Researcher: This site on a HEPN domain-containing protein from Verrucomicrobiota mixes oily side chains with charged ones, so a binder has to cover nonpolar surface without stranding charges away from water.

The target sequence is: MFFAASDMEGIQTLAAKQMSYWMCQSKLAEALEKILKAELIRLGWLLEKTHDLQRLGGELQARGSDLAATVRPLCNALAEVYFSHRYPGFDLEEENWPELDGWVAQIAVLLTTVQGRLPPVVSE

The starting design, a 78-residue minibinder, is: SSSEAERLIQEADDLIYVATDYIEIMRFFGMPINPSHVDALEERIEEFEAGGLDNDEYREMIRQLRELLAILQRAMQQ

Co-folded model of the target and the binder:
């Protein structure tokens, strides 16, 4: 997957216009998953086949990541997006743009934070 | 046996998922590819090949794994 910084800018643009709420939500869940996995790999986690955001957040906490407290509410809020968004009838849920704006801001900060960290590989 | 074949196919499919996800994460974050991870993937693929399961789906999965390995090997050399 090639979720680049430009994808985050695209989400920020759509959110500013209050457009494509469910796509924005889905892309935020994808971004959070990749951010969590990158940080976990940096901490020595062996990559697993999972989309479970709550499990990934728990793995960060178990490894003592300084990001664990920050990511927990996001993991809880976005936990079911992969399933709810893919099924007919989810459009009965109401859009909450202030809530999504908060997620965008927090995930953008997390992305920058994790991107700024050195890889766990020794430079020898 | 049929049960052993199902297990090997599931293991190969899981490895395809994990290798694909690894590549995406490393590209997204611009992280250097760890040679020990690439060696481990190649070793696992060789184990699948040595197992010799005569199954078209299994052979296709091994081909996919070899493609993923090639991607990682090229990225490691850059």
């Amino acid at each position: 997957m090639f979720f680049a910084a430009s994808d985050m800018e695209g989400i920020q643009t759509l959110a500013a216009k209050q457009m494509s709420y469910w796509m924005c939500q889905s892309k935020l869940a994808e971004a959070l998953e990749k951010i969590l996995k990158a940080e976990l790999i940096r901490l020595g986690w062996l990559l697993e086949k999972t989309h479970d955001l709550q499990r990934l957040g728990g793995e960060l906490q178990a490894r003592g990541s300084d990001l664990a407290a920050t990511v927990r509410p996001l993991c809880n809020a976005l936990a079911e997006v992969y399933f709810s968004h893919r099924y007919p009838g989810f459009d009965l849920e109401e859009e909450n743009w202030p809530e999504l704006d908060g997620w965008v801001a927090q995930i953008a900060v997390l992305l920058t934070t994790v991107q700024g960290r050195l890889p766990p590989v020794v430079s020898e | 046996s049929s049960s052993e074949a199902e297990r090997l196919i599931q293991e190969a499919d899981d490895l395809i998922y994990v290798a694909t996800d690894y590549i995406e994460i490393m590209r997204f974050f611009g992280m250097p590819i760890n040679p020990s991870h690439v060696d481990a993937l190649e070793e696992r693929i060789e184990e699948f090949e040595a197992g010799g399961l005569d199954n078209d789906e299994y052979r296709e999965m091994i081909r996919q794994l070899r493609e993923l390995l090639a991607i990682l090997q090229r990225a490691m050399q850059q």

Modeller: Every structure and every effect on binding here is computed, not measured. Each round mutates the running best, initially the starting design, and is compared with it.

Researcher: Does I25Q/F29M, in the binder's first helix, damage the interface?

Modeller: Yes, binding is predicted to suffer. Binder Ile25 rests on target Lys37, Ala38 and Ile41, while binder Phe29 sits among target Lys34, Ile35, Ala38, Leu111, Val114 and Gln115. The variant has no reliable pose. Adding a polar amide and removing a ring may both weaken this packing.

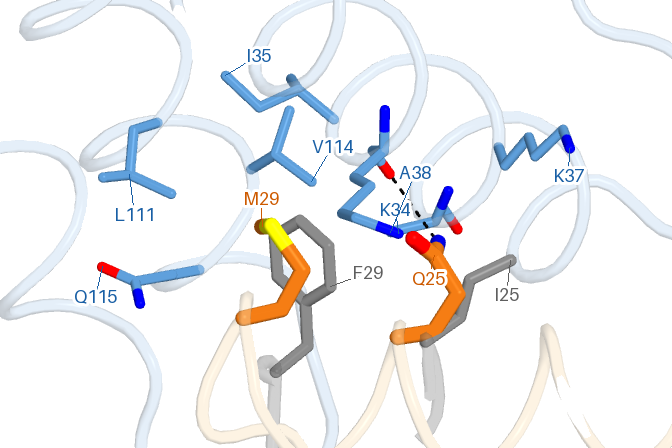
I25Q/F29M near target Ile35, Lys37, Ala38 and Leu111, with old side chains gray, new ones orange and target residues blue. These views use one predicted model apiece and draw its polar contacts as dashes; the text counts only contacts that most of the models share.

Researcher: Is F29W alone a gain or a loss?

Modeller: A predicted loss, with no dependable placement on the target. Tryptophan is still aromatic, but its double ring may be too bulky for the space between the target's helices.

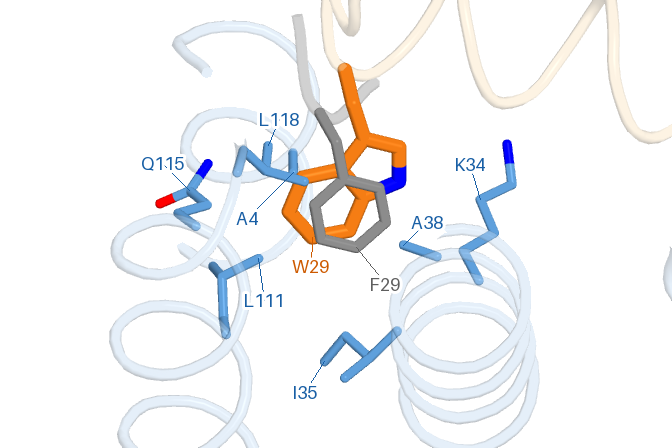
F29W near target Ile35, Ala38, Leu111 and Leu118.

Researcher: Should I expect F29K to leave binding intact or change it?

Modeller: Expect a change for the worse, and again the pose is uncertain. Lysine would presumably bring a charge among target Ile35, Leu111 and Val114, which offer little to replace the water it gives up.

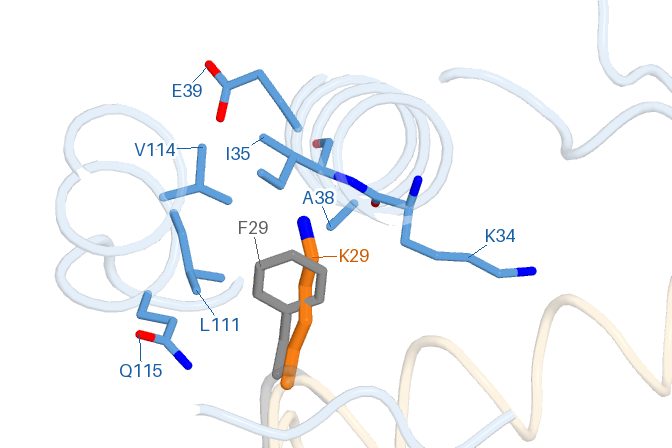
F29K overlaid on the earlier design's pose, near target Ile35, Leu111 and Val114.

Researcher: Does F28E/P32Y, in the first helix and the following loop, harm the interface?

Modeller: No, predicted binding improves greatly, and this becomes the running best. Binder Phe28 lay against target Phe3, Ala4 and Leu111. Glu28 still touches the first two, hydrogen-bonds to the backbone of target Ala4 and Ala5, and forms a salt bridge with target Lys34, which binder Asp21 and Glu24 relinquish. Binder Tyr32 meets target Pro119, as the proline did. The new polar bonds are a plausible explanation, though the two mutations aren't separated.

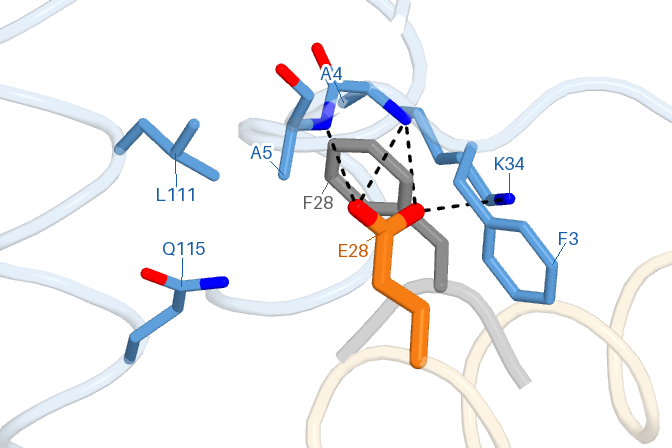
F28E near target Phe3, Ala4, Ala5 and Lys34.

Researcher: Gain or loss for Y22H/R27M, both in the first helix?

Modeller: A large loss in the predictions. Binder Tyr22 covers target Ile41 and Leu47, whereas histidine reaches only Leu47, and binder Asp21 loses touch with that leucine. Binder Met27 finds target Met1 and Phe3, where arginine had no lasting partner, and binder His37 gains contact with target Leu47. Those additions apparently don't offset the thinner packing.

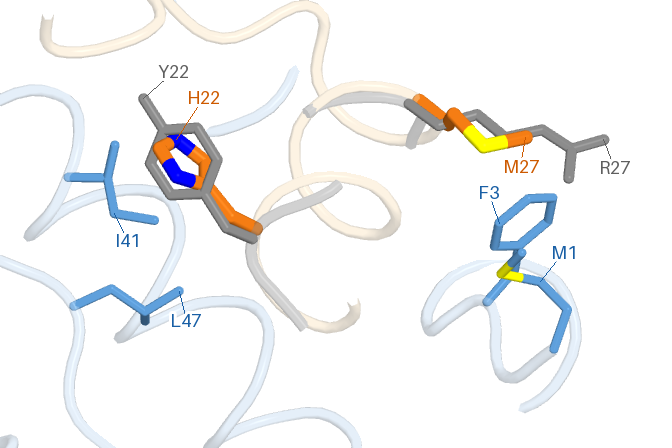
Y22H/R27M near target Met1, Phe3, Ile41 and Leu47.

Researcher: Does E28K/H37R, with one mutation in each of the first two helices, leave binding intact?

Modeller: It is predicted to get much worse, with no trustworthy pose. Lysine at binder position 28 would face target Lys34 with like charge, and it cannot accept backbone hydrogen bonds as glutamate does. Replacing binder His37, which lies against target Gly44 and Leu46, may also contribute.

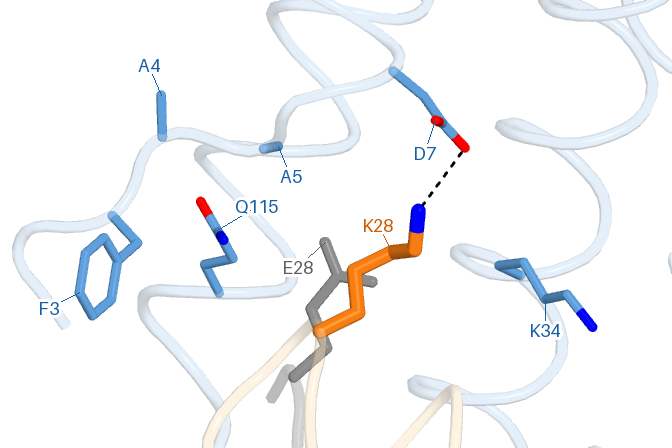
E28K near target Ala4, Ala5 and Lys34.

Researcher: Does V18A, in the first helix, damage the interface?

Modeller: Yes, binding likely suffers. Binder Val18 nestles against Leu47, Glu48 and Lys49 in a target loop, and alanine retains only Glu48. A lone methyl group seems too short to fill the gap.

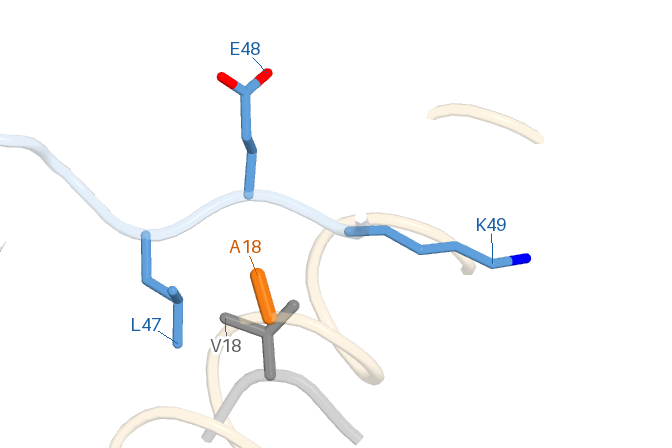
V18A near target Leu47, Glu48 and Lys49.

Researcher: Is E24M/F29R a gain or a loss?

Modeller: A large predicted loss, and the binder has no clear position. Binder Glu24 touches target Met1, which methionine could plausibly do too. Arginine in the nonpolar hollow around binder position 29 is the likelier problem, judging by F29K.

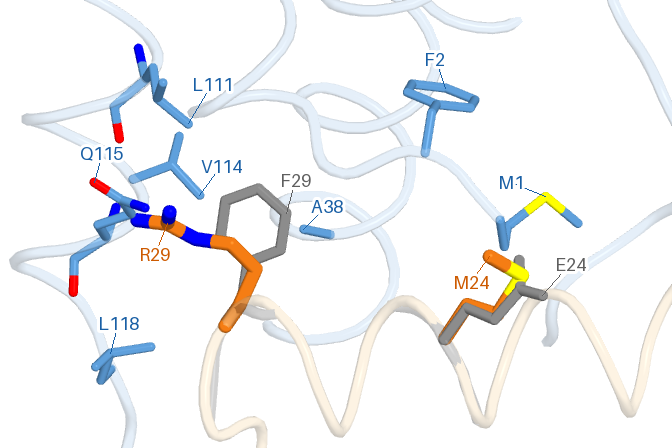
E24M/F29R overlaid on the earlier design's pose, near target Met1, Leu111 and Val114.

Researcher: Should I expect E28F/F29Y to change binding?

Modeller: Yes, expect it to be much worse, with an unreliable pose. Restoring binder Phe28 removes the carboxylate that engages target Ala4, Ala5 and Lys34, while Tyr29 would carry a hydroxyl into oily surroundings. Either could be costly.

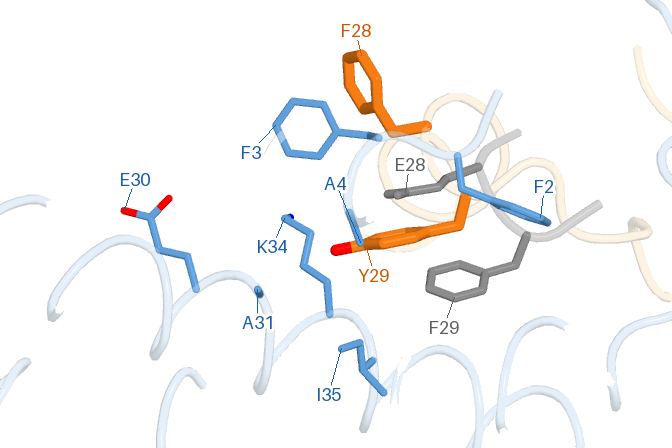
E28F/F29Y near target Phe3, Ala4, Lys34 and Ile35.

Researcher: Does E24V/F29E hurt the interface?

Modeller: Yes, modelled binding suffers badly, and no convincing pose emerges. Valine alters the binder's contact point with target Met1 and is less comfortable in a helix. Glutamate at binder position 29 suggests that a negative charge suits the hollow no better than a positive one, although it isn't tested alone.

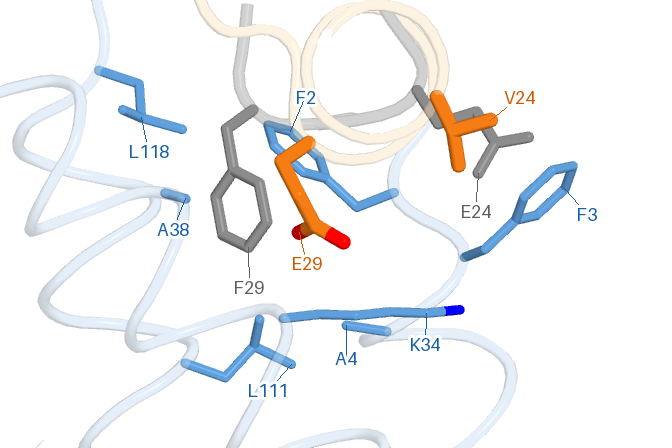
E24V/F29E near target Phe3, Lys34, Ala38 and Leu111.

Researcher: Is E28Q a gain or a loss?

Modeller: A predicted loss. Binder Gln28 still touches target Phe3 and Ala4, and hydrogen-bonds to the backbone of target Phe2 and Ala4. It loses the Ala5 bond and the salt bridge to target Lys34, which returns to binder Asp21 and Glu24 and leaves binder Ile25. Since the two side chains are nearly the same shape, this points to the value of glutamate's charge.

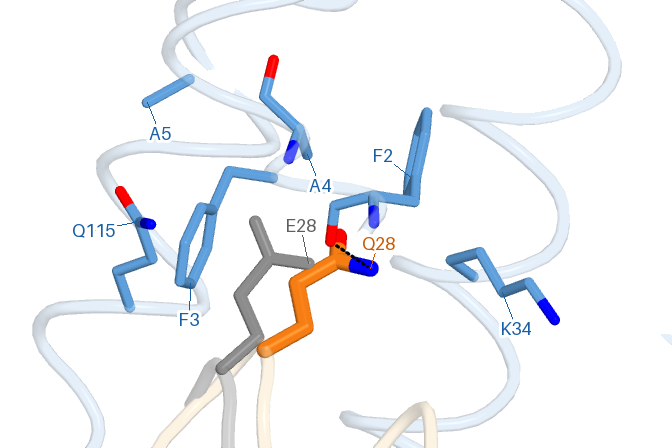
E28Q near target Phe2, Ala4, Ala5 and Lys34.

Researcher: Will D14F/F29V, both in the first helix, leave binding intact?

Modeller: It is predicted to be far worse, without a dependable pose. Phenylalanine cannot make binder Asp14's salt bridge to target Lys49. Valine at binder position 29 is nonpolar, but probably too small for the space the ring fills. Their shares of the loss are unknown.

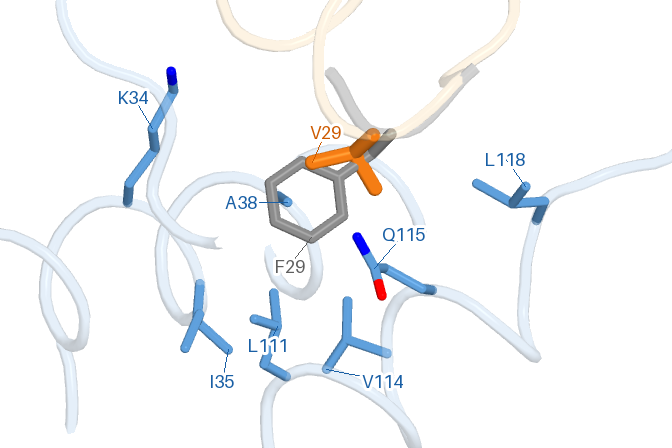
F29V overlaid on the earlier design's pose, near target Ile35, Leu111 and Val114.

Researcher: Does D21E, in the first helix, damage the interface?

Modeller: No, it likely benefits binding, and it joins the running best. Like aspartate, binder Glu21 forms a salt bridge with target Lys37 and touches target Leu47. Its extra methylene now lets it pack against that lysine too, which seems to outweigh coming close to the like charge of target Glu33.

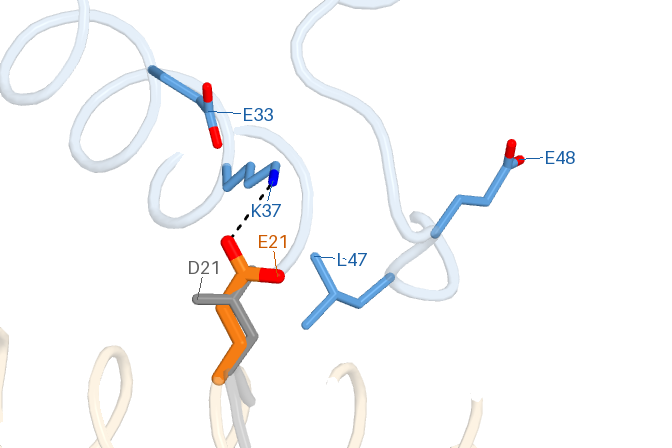
D21E near target Glu33, Lys37 and Leu47.

Researcher: Gain or loss for Q10D/I25T, also in the first helix?

Modeller: A computed loss. Binder Gln10 only grazes target Lys49, and aspartate has no regular partner. Binder Ile25 spans target Lys34, Lys37, Ala38 and Ile41, but threonine keeps just Ala38, and binder Glu28 loses its salt bridge. The smaller, more polar side chain at 25 is the likelier cause.

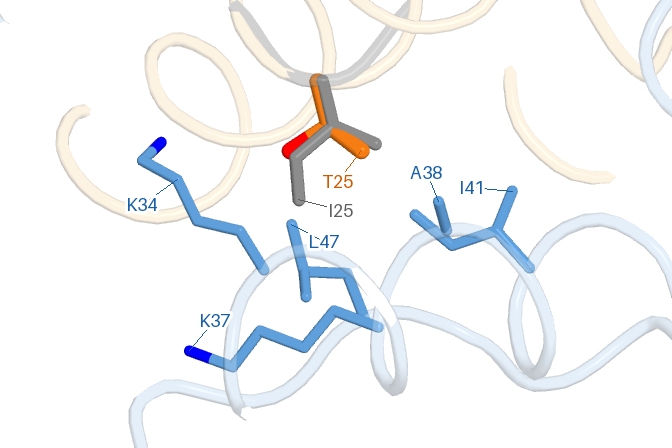
I25T near target Lys34, Lys37, Ala38 and Ile41.

Researcher: Should I expect E21I/Y22E to leave binding as it is?

Modeller: No, expect it to be much worse, with no reliable pose. Isoleucine at binder position 21 cannot pair with target Lys37, and glutamate at 22 replaces the ring covering target Ile41 and Leu47 with a charge. Each seems mismatched to its neighbours.

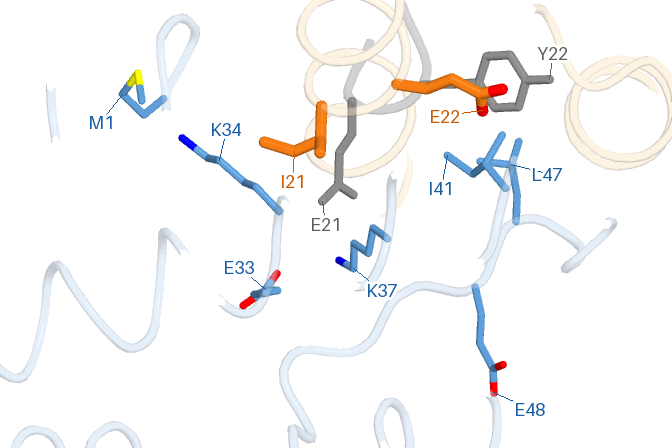
E21I/Y22E near target Lys37, Ile41 and Leu47.

Researcher: Does R27E/L41R, in the first and second helices, harm the interface?

Modeller: No, binding is predicted to improve, so both enter the running best. Neither original residue had a lasting target contact. Binder Glu27 just brushes target Met1, while binder Arg41 lies along target Leu46 and hydrogen-bonds to the backbone of target Leu47. Binder His37 gives up a backbone bond to target Trp45. Arginine's reach may explain the gain, but its effect isn't isolated.

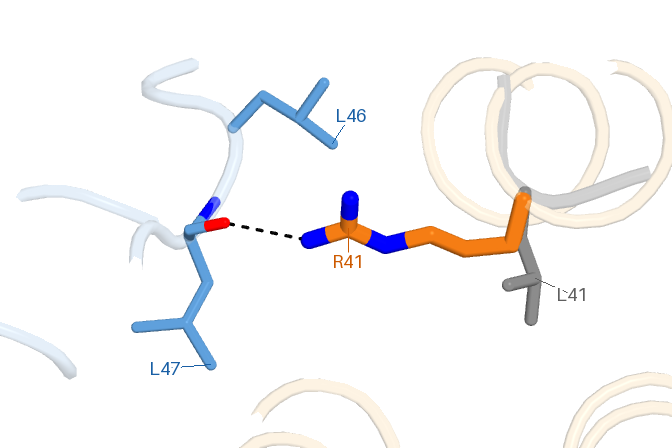
L41R near target Leu46 and Leu47.

Researcher: Is V18A a gain or a loss in this new background?

Modeller: A large predicted loss. Valine's packing against target Leu47, Glu48 and Lys49 dwindles to glancing contacts, and binder His37 no longer rests on target Gly44. The new contacts nearby apparently don't substitute for valine's bulk.

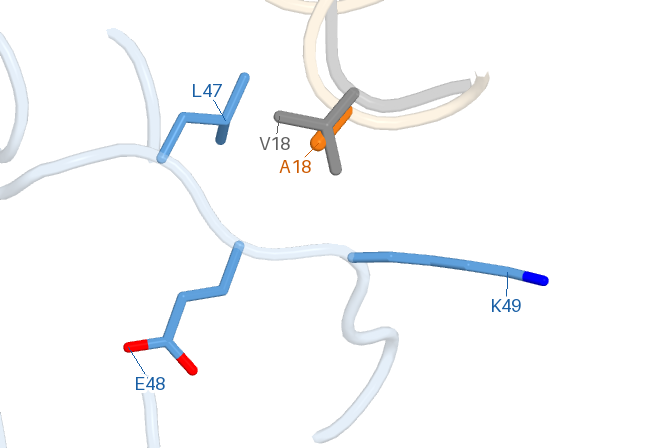
V18A near target Leu47, Glu48 and Lys49.

Researcher: Does M31G/H37Y, in the binder's loop and second helix, change binding?

Modeller: Yes, the prediction is much worse. Binder Met31 lies on target Ala38 and Arg42, whereas glycine merely skims target Pro119 and Val121. Binder Tyr37 keeps target Leu46 but loses histidine's packing and backbone hydrogen bond with target Gly44. Binder Arg41 also slips off Leu46. Both mutations remove contacts, so both may matter.

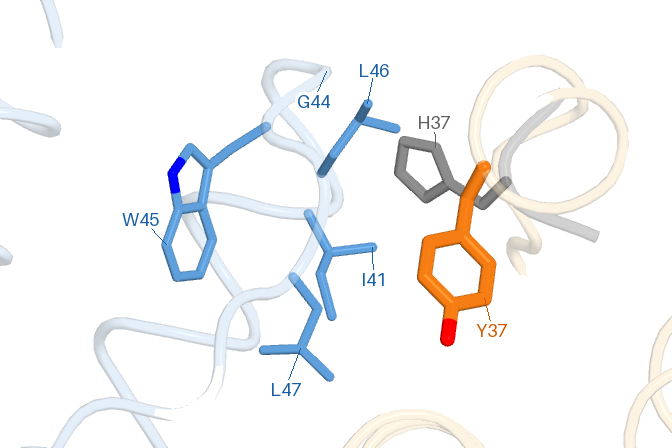
H37Y near target Gly44, Trp45 and Leu46.

Researcher: Does S36A/H37Y, both in the second helix, damage the interface?

Modeller: Yes, predicted binding suffers greatly. Binder position 36 has no regular target contact as serine or alanine. Binder Tyr37 again loses target Gly44, and binder Glu28 again stops packing on target Lys34. The repeat suggests that histidine's compact, hydrogen-bonding ring fits this loop better, though H37Y never appears alone.

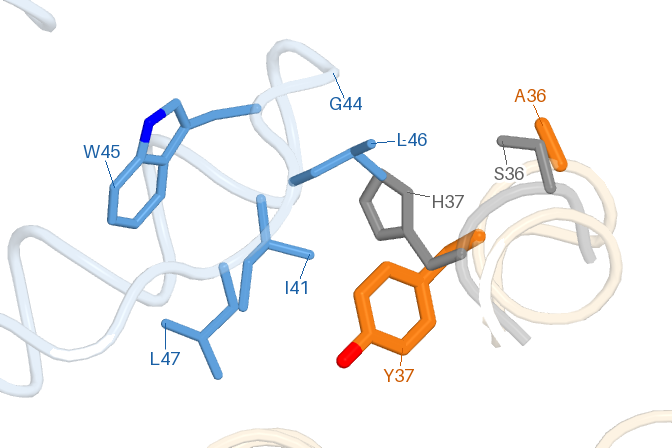
S36A/H37Y near target Gly44, Trp45 and Leu46.

Researcher: Which design comes out best overall?

Modeller: The one carrying D21E/R27E/F28E/P32Y/L41R. It is predicted to bind far better than the start, and its modelled interface is confident.

Its sequence is: SSSEAERLIQEADDLIYVATEYIEIMEEFGMYINPSHVDAREERIEEFEAGGLDNDEYREMIRQLRELLAILQRAMQQ

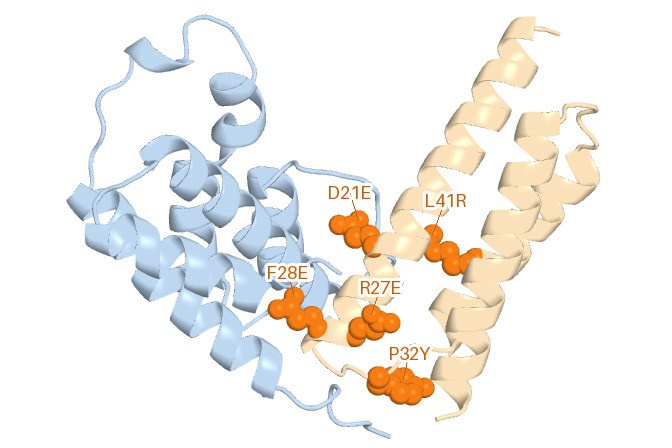
The whole final complex, with the target pale blue, the binder pale orange and the side chains that differ from the start as orange spheres.

Researcher: What does this target want from a binder?

Modeller: The predictions favor a helix with well-sized nonpolar side chains: Phe29 among target Ile35, Leu111 and Val114, Ile25 over target Ala38 and Ile41, Tyr22 across target Ile41 and Leu47, and Val18 against the target's Leu47 loop.

Around these, they favor acids facing the target's lysines. Binder Glu28 pairs with Lys34 and also bonds to the target backbone, Glu21 pairs with Lys37, and Asp14 with Lys49. Binder His37 and Arg41 add backbone hydrogen bonds at target Gly44 and Leu47, and binder Met31 covers target Ala38 and Arg42. The evidence for positions 14, 22, 25, 31, 37 and 41 comes from paired mutations, so it is less direct.

The predictions argue against replacing binder Phe29, shrinking binder positions 18, 22 or 25, neutralizing or reversing the charge at 28, and putting tyrosine at 37.